# Fitting a nanobody to a deaminase-reductase domain

Let's start with the surface our nanobody covers. On the target, a bifunctional deaminase-reductase domain protein, strands, helices and loops come together to present aromatic and aliphatic side chains alongside polar and charged ones.

Here is the target: MGVLVYSAITSLDGYIADEKGNFDWAVPDAQVHAFINDLERSAGTYLYGRRMYETMAGWDDPEALPDQSPLSEEFSEIWRSADKVVYSTTLEAVSTARTRMEREFDPEAVHRMKAAAKRDLIVGGPGLAEHAFRARLVDECHLFVTPVVVGGGTRALPDGLRLDLELLAERRFDAGTVYLRYRVRNSDVAGAERNL

And here is the starting nanobody: EVQLVESGGGVVQPGGSLRLSCAASGFTFSEYYMYWYRQAAGIERELIASIDNDGDADYVDSVKGRFTISRDNSENTMYLQMNSLRAEDTGLYYCATVQRMSNLAIRVWGQGTLVTVSS

Modelled complex:
Amino acid sequence: MGVLVYSAITSLDGYIADEKGNFDWAVPDAQVHAFINDLERSAGTYLYGRRMYETMAGWDDPEALPDQSPLSEEFSEIWRSADKVVYSTTLEAVSTARTRMEREFDPEAVHRMKAAAKRDLIVGGPGLAEHAFRARLVDECHLFVTPVVVGGGTRALPDGLRLDLELLAERRFDAGTVYLRYRVRNSDVAGAERNL
Amino acid sequence: EVQLVESGGGVVQPGGSLRLSCAASGFTFSEYYMYWYRQAAGIERELIASIDNDGDADYVDSVKGRFTISRDNSENTMYLQMNSLRAEDTGLYYCATVQRMSNLAIRVWGQGTLVTVSS
Repeated sequence: MGVLVYSAITSLDGYIADEKGNFDWAVPDAQVHAFINDLERSAGTYLYGRRMYETMAGWDDPEALPDQSPLSEEFSEIWRSADKVVYSTTLEAVSTARTRMEREFDPEAVHRMKAAAKRDLIVGGPGLAEHAFRARLVDECHLFVTPVVVGGGTRALPDGLRLDLELLAERRFDAGTVYLRYRVRNSDVAGAERNL
Repeated sequence: EVQLVESGGGVVQPGGSLRLSCAASGFTFSEYYMYWYRQAAGIERELIASIDNDGDADYVDSVKGRFTISRDNSENTMYLQMNSLRAEDTGLYYCATVQRMSNLAIRVWGQGTLVTVSS
């Protein structure tokens, strides 16, 4: 059974982009990028909406990488070796290897996908992730909290949804980013625990 | 694929002007912030100007009042108007943007265009 992970680089106050859509403060340095590559090396499947997929399709050709860095070349290899599932009502075809399209996010189909998976799954983007969170399908949340407060914008985590979390790991990076790995508690015995 | 191609570099005398262009493709240009960086010999690339998707600009102190960043979203092109050029403005000029890559962000660069200010 595969673990479904949501991962995000966020501001301290919980955004992936500010109110103007800027996210240049989320660009990881080499230390953070190398750590993310290590985490995603275990990924077997990426889940995307159309817009995220169209952005990510450039990883399929290592000759076309815009920066040619060793870290980007490594991520291209990780990404190319993984399966991709694209959720879209408007996309006519997919062009990358190991990629299939679904017309809607079906929680039961995703549950079966997790049950059959031998490696972890990563949901890309907060919009698709919200559907997965509300269906109680997300197993882990990996946050890279940057030392920036932006005061508004695109939320990293679902609005109006309570999540109970268990801290599994943490790491402080030299430039002040903090990695937090949480298990998402998708079921609980909260009645018994609350009375203590 | 995301591509950024700079042009308009050249040799100019101190006090002169140049206009740089950055042609963008492979993404929805109007939705992204754009940046100009420069790199003098032996020095790390430095940010000199940025422009948001609405056209609001920001500058480092060393170029304020001399350089003007602009964009034409209908042509997928960003510009840098450089006036009152000085010898210390000599270097490679890069356009850049930041792309969302999975749950990551990564800076994407053009190849650069050379500006030489010499008497």

Every structure and outcome we discuss is computed rather than measured, so real binding may differ.

At the outset, the binder's CDR1 and CDR2 loops meet the target around Lys20, Asn22 and Asp24, while CDR3 supplies most of the interface. Each design edits the best binder so far, which we call the template.

## 1. Tyr33 to Gln, Arg100 to Val, Arg107 to Phe

These edits are thought to leave the binder less able to bind the target. In the template, Tyr33 rests against target Lys20 and Asn22, Arg100 hydrogen-bonds to the backbone of target Ile16, and Arg107 only grazes the surface. Valine's side chain cannot make that bond, but the variant has no reliable placement, so the cause stays open. We keep the starting design.

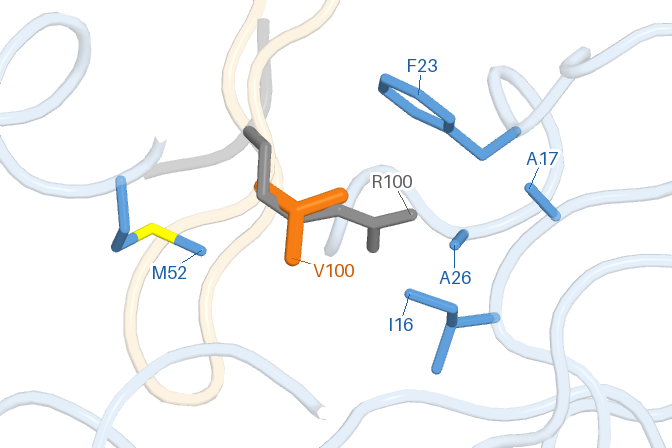
Arg100 to Val, with the old side chain gray, the new one orange, and target residues including Ile16 and Phe23 blue. Only one of the repeated predictions is pictured each time, with dashes for its possible hydrogen bonds; the text goes by what most predictions agree on, which may be fewer bonds.

## 2. Tyr33 to Phe, Ser102 to Asn, Ala105 to Pro

Incorporating these edits is predicted to boost affinity greatly. Phe33 keeps the tyrosine's partners. Where serine meets only target Met56, Asn102 also reaches Tyr46 and Tyr48. Pro105 retains alanine's contacts with target Phe23, Ala26 and Val27 and adds Ile9. The larger side chains at 102 and 105 plausibly fill the site better, though we cannot credit either alone. This becomes our template.

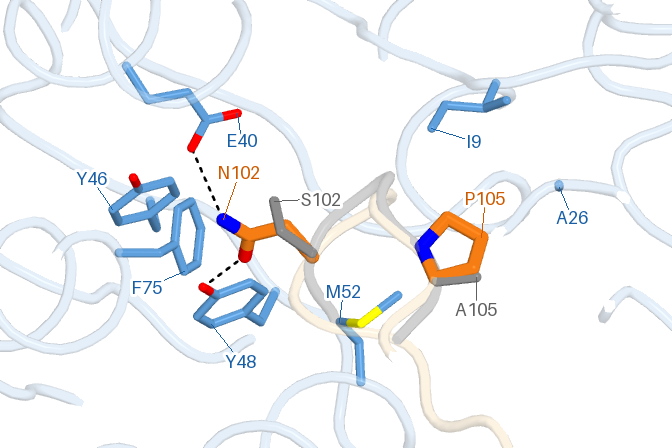
Ser102 to Asn and Ala105 to Pro, near target Ile9, Ala26, Tyr46 and Tyr48.

## 3. Asp56 to Trp, Arg100 to His

With this pair, predicted binding comes out far weaker than for the template. Tryptophan cannot keep Asp56's salt bridge to target Lys20, and histidine may be too short to reach target Ile16. Both explanations are inferences, since the variant's position is uncertain. The template stays.

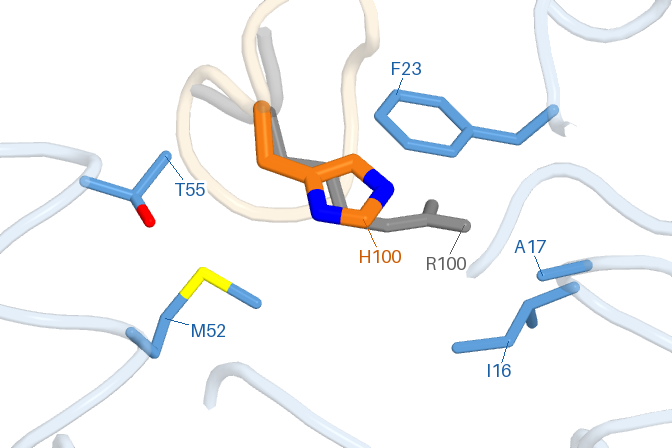
Arg100 to His, beside target Ile16, Phe23 and Thr55.

## 4. Phe33 to Gln, Gln99 to Tyr, Arg100 to Ile

In modelled binding, this variant underperforms the template by a wide margin. Gln99 has little contact to lose, but Phe33 lies against target Lys20 and Asn22, and Arg100 against target Ile16 and Phe23. No dependable arrangement emerges for their replacements. We discard the edits and notice that, once again, the arginine is among them.

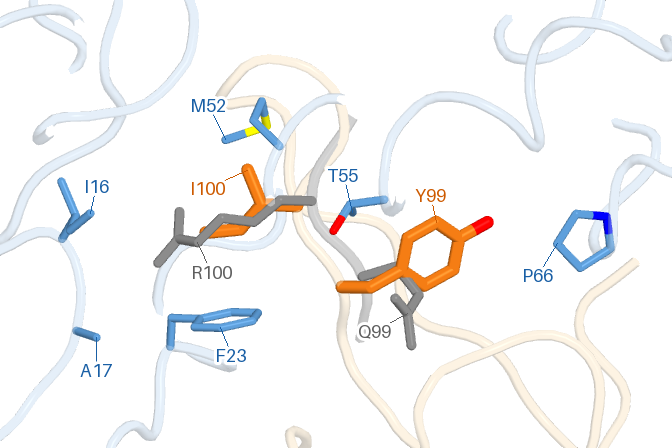
Arg100 to Ile and Gln99 to Tyr, with target Ile16, Phe23 and Pro66.

## 5. Asn102 to Ser, Pro105 to Ala

This double reversal is expected to leave the binder much less able to bind. Serine gives up target Tyr46 and Tyr48, and alanine gives up target Ile9 and Ala26. Because the binder still carries Phe33, we learn that the CDR3 pair matters in its own right. We retain Asn102 and Pro105.

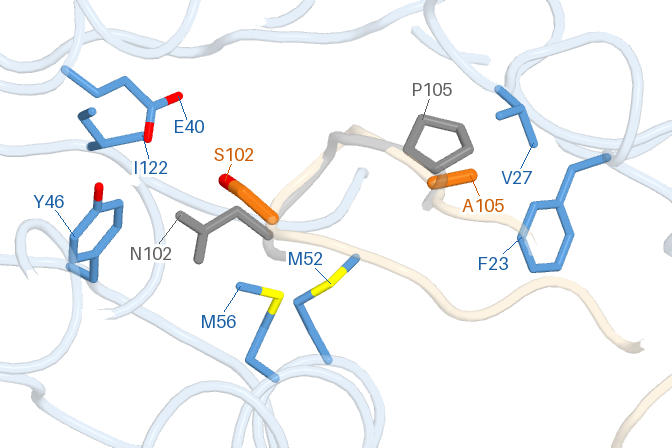
Asn102 to Ser and Pro105 to Ala, among target Phe23, Val27, Tyr46 and Met56.

## 6. Val98 to Leu, Asn102 to Tyr, Arg107 to Lys

Incorporating this set is predicted to reduce affinity sharply. In the template, Val98 sits against target Phe23, Asp24 and Val27, Asn102 meets target Tyr46, Tyr48 and Met56, and Arg107 hardly engages. Extra bulk at 98 or 102 might crowd the fit, but without a trustworthy complex we cannot tell. Nothing carries forward.

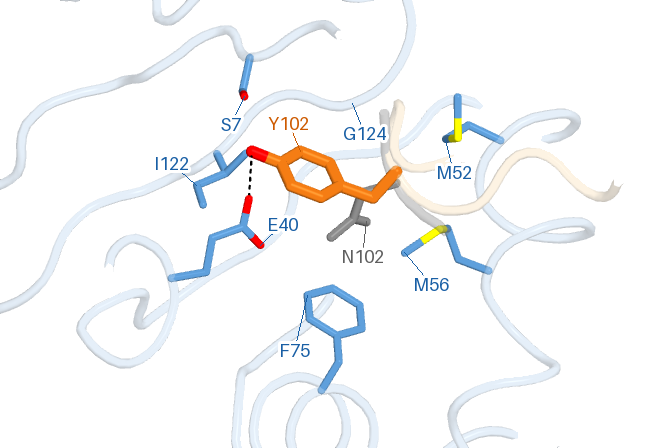
Asn102 to Tyr, near target Glu40, Met52, Met56 and Phe75.

## 7. Asn102 to Ser, Ile106 to Val

With these edits, computed binding comes out weaker than for the template. Val106 keeps isoleucine's contact with target Trp59 and adds Pro66. Ser102 again loses target Tyr46 and Tyr48, while binder Met101 loses target Met56 and Phe75. Serine looks too small here, although the valine may share responsibility. We keep the template.

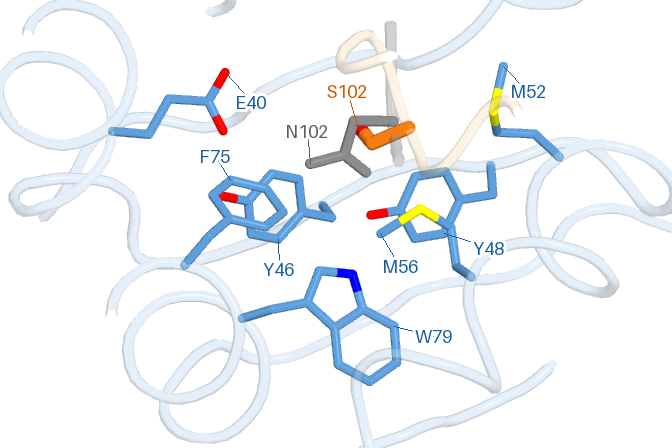
Asn102 to Ser, with target Tyr46, Tyr48, Met56 and Phe75.

## 8. Phe33 to Leu, Pro105 to Glu

This variant's predicted binding roughly parallels the template's. Leu33 trades target Lys20 for Gly21, and Glu105 holds target Phe23 and Val27 but loses Ile9 and Ala26. The binder also shifts: its Asp52 loses a salt bridge to target Lys20, while its Asn103 gains a hydrogen bond to the backbone of target Ile9. Gains may offset losses, and the template stands.

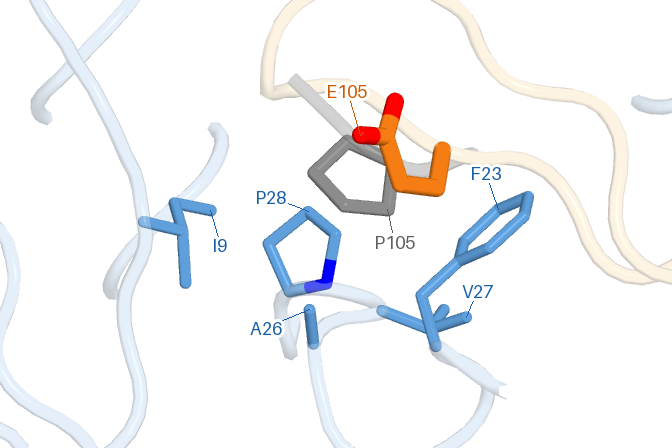
Pro105 to Glu, beside target Ile9, Phe23, Ala26 and Val27.

## 9. Asn103 to Phe

The Phe103 variant is expected to be better able to bind the target. Asparagine hydrogen-bonds to the target backbone at Ser7, Val123 and Gly125. Phenylalanine gives up those bonds and nestles against target Ser7, Ala8, Ile9, Ile36 and Phe144. Here we can credit a single edit, and the likely lesson is that covering this largely nonpolar patch outweighs the polar bonds. Phe103 joins the template.

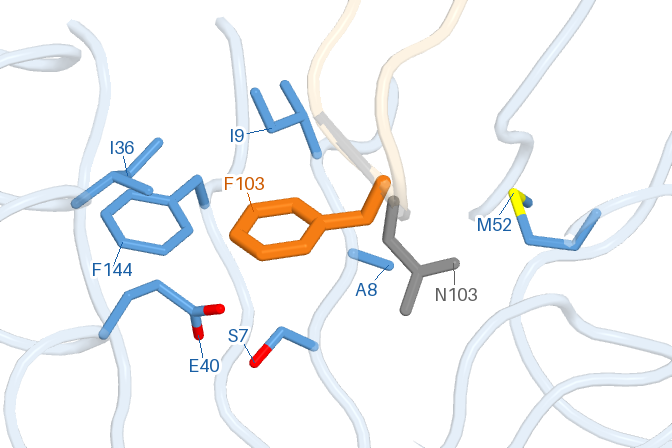
Asn103 to Phe, among target Ser7, Ala8, Ile9, Ile36 and Phe144.

## 10. Phe33 to Leu, Arg100 to Gln, Met101 to Tyr

Incorporating these edits is predicted to cut affinity substantially. They remove the ring lying against target Lys20 and Asn22, shorten and neutralize the side chain bonded to target Ile16, and put a rigid ring where flexible methionine meets target Met56, Trp59 and Phe75. The new contacts are too uncertain to separate these effects. The template is unchanged.

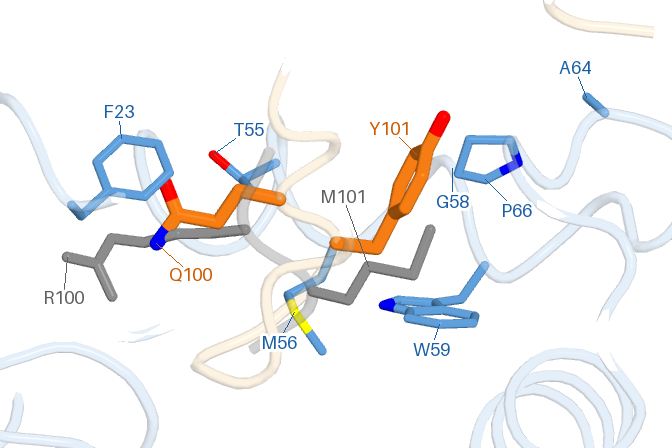
Met101 to Tyr and Arg100 to Gln, near target Phe23, Met56 and Trp59.

## 11. Glu31 to Asp

With Asp31, modelled binding comes out about equal to the template's. Neither side chain makes lasting contact with the target, and both carry the same charge, so there is presumably little for the interface to notice. We stay with Glu31.

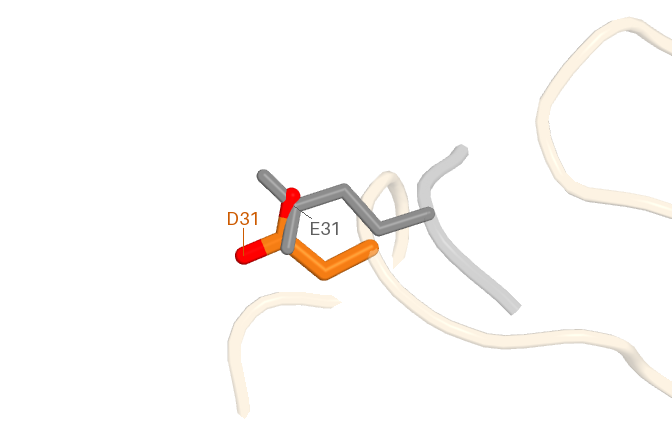
Glu31 to Asp, with no target residue near enough to show.

## 12. Phe33 to Thr, Met101 to Trp, Asn102 to Phe

This variant's computed binding is roughly level with the template's. Thr33 replaces ring packing with a hydrogen bond to target Asn22, while binder Tyr35 loses its own bond there. Trp101 keeps methionine's partners and adds target Ser76. Phe102 sacrifices the hydrogen bond that Asn102 now makes to target Tyr48, but reaches residues including target Met52, Trp79 and Ile122. So there seems to be room for rings, without a net benefit in this combination. We keep the template.

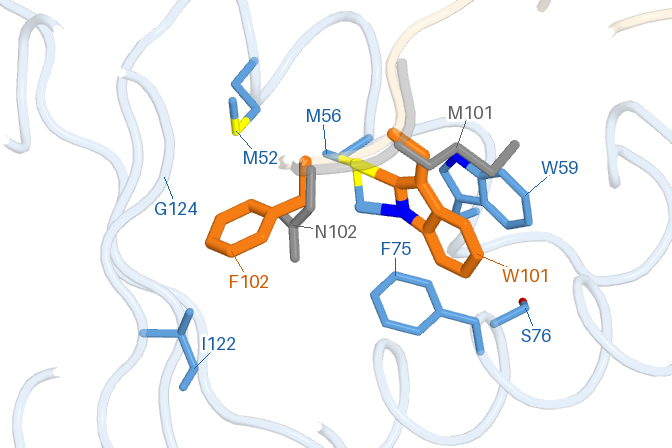
Asn102 to Phe and Met101 to Trp, among target Met52, Trp59, Phe75 and Ile122.

## 13. Gln99 to Leu, Met101 to Leu

These leucines are predicted to leave the binder better able to bind. Gln99 only brushes target Phe23, whereas Leu99 settles against target Trp59 and Pro66. Leu101 preserves methionine's contacts and adds target Ser72. Meanwhile, target Lys20 switches its salt bridging from binder Asp52 and Asp56 to binder Asp58. Better nonpolar coverage around target Trp59 is a reasonable explanation, and both edits enter the template together.

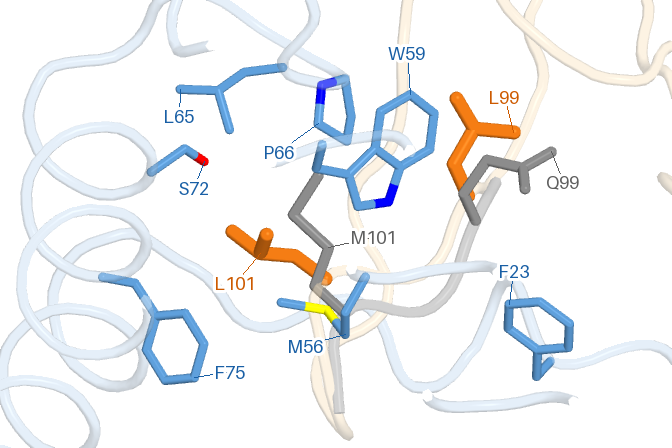
Met101 to Leu and Gln99 to Leu, with target Trp59, Pro66, Ser72 and Phe75.

## 14. Arg107 to Met

Incorporating Met107 is expected to reduce affinity. Although peripheral at the start, Arg107 in this template hydrogen-bonds to the backbone of target Asp24 and leans on Val27. Methionine's side chain cannot donate that bond and only skims target Val27 and Gln68. The salt bridge from binder Asp58 to target Lys20 also disappears. These losses probably explain the result, and we keep arginine.

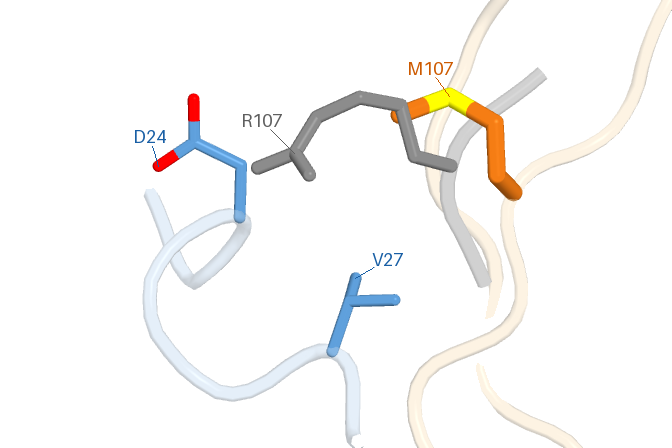
Arg107 to Met, beside target Asp24 and Val27.

## 15. Arg100 to Phe

The Phe100 variant's predicted binding falls far short of the template's. Both residues touch target Phe23 and hydrogen-bond through their backbone to target Trp59, and the earlier bond to target Ile16 is already absent from this template. Local contacts therefore don't explain the drop. Nearby, binder Leu101 loses target Met56 and binder Phe103 loses target Phe144, so arginine may help seat the loop. Arg100 stays.

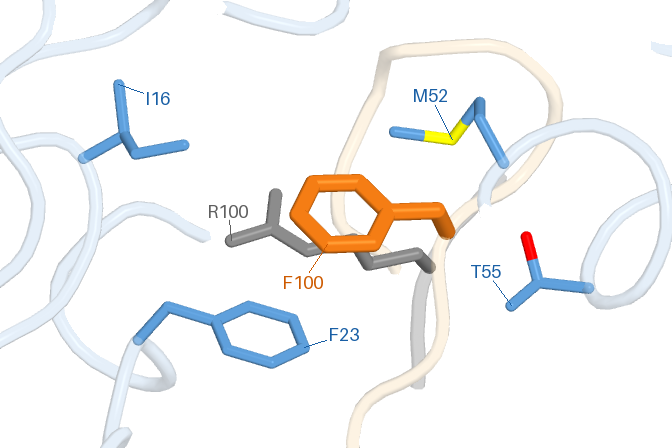
Arg100 to Phe, near target Ile16, Phe23, Met52 and Thr55.

## What this target wants

The best binder overall is design 13, with a confidently modelled interface and far better predicted binding than the start. It carries Tyr33 to Phe, Gln99 to Leu, Met101 to Leu, Ser102 to Asn, Asn103 to Phe and Ala105 to Pro.

Here is its sequence: EVQLVESGGGVVQPGGSLRLSCAASGFTFSEYFMYWYRQAAGIERELIASIDNDGDADYVDSVKGRFTISRDNSENTMYLQMNSLRAEDTGLYYCATVLRLNFLPIRVWGQGTLVTVSS

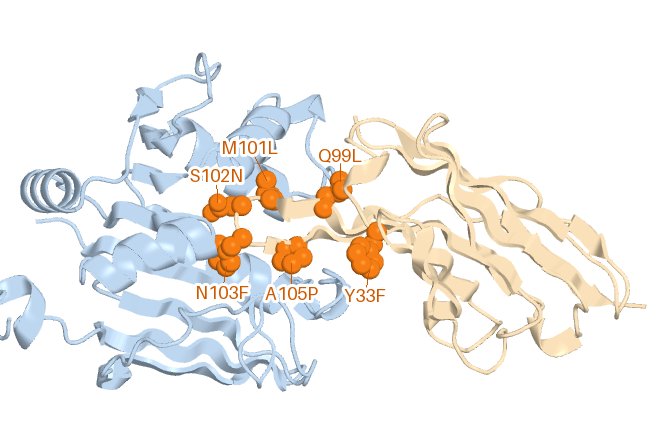
The final complex, with the target pale blue, the binder pale orange, and side chains that differ from the start as orange spheres.

The predictions favor an interface carried by CDR3, with nonpolar side chains matched to nonpolar patches. The clearest case is binder Phe103 against target Ile9, Ile36 and Phe144. Leucines at binder positions 99 and 101 are favored as a pair around target Trp59. So are binder Asn102 and Pro105, which meet target Tyr48 and Phe23 respectively, although both positions accept alternatives in combination with other edits. Outside CDR3, binder position 33 allows some variety, and the favored designs keep an aspartate near target Lys20.

The predictions also favor keeping arginine at binder positions 100 and 107. Every design that replaces Arg100 fares worse, including the one that changes nothing else. They argue against shrinking binder position 102 to serine, and against assuming that a larger side chain helps just because it touches more of the target.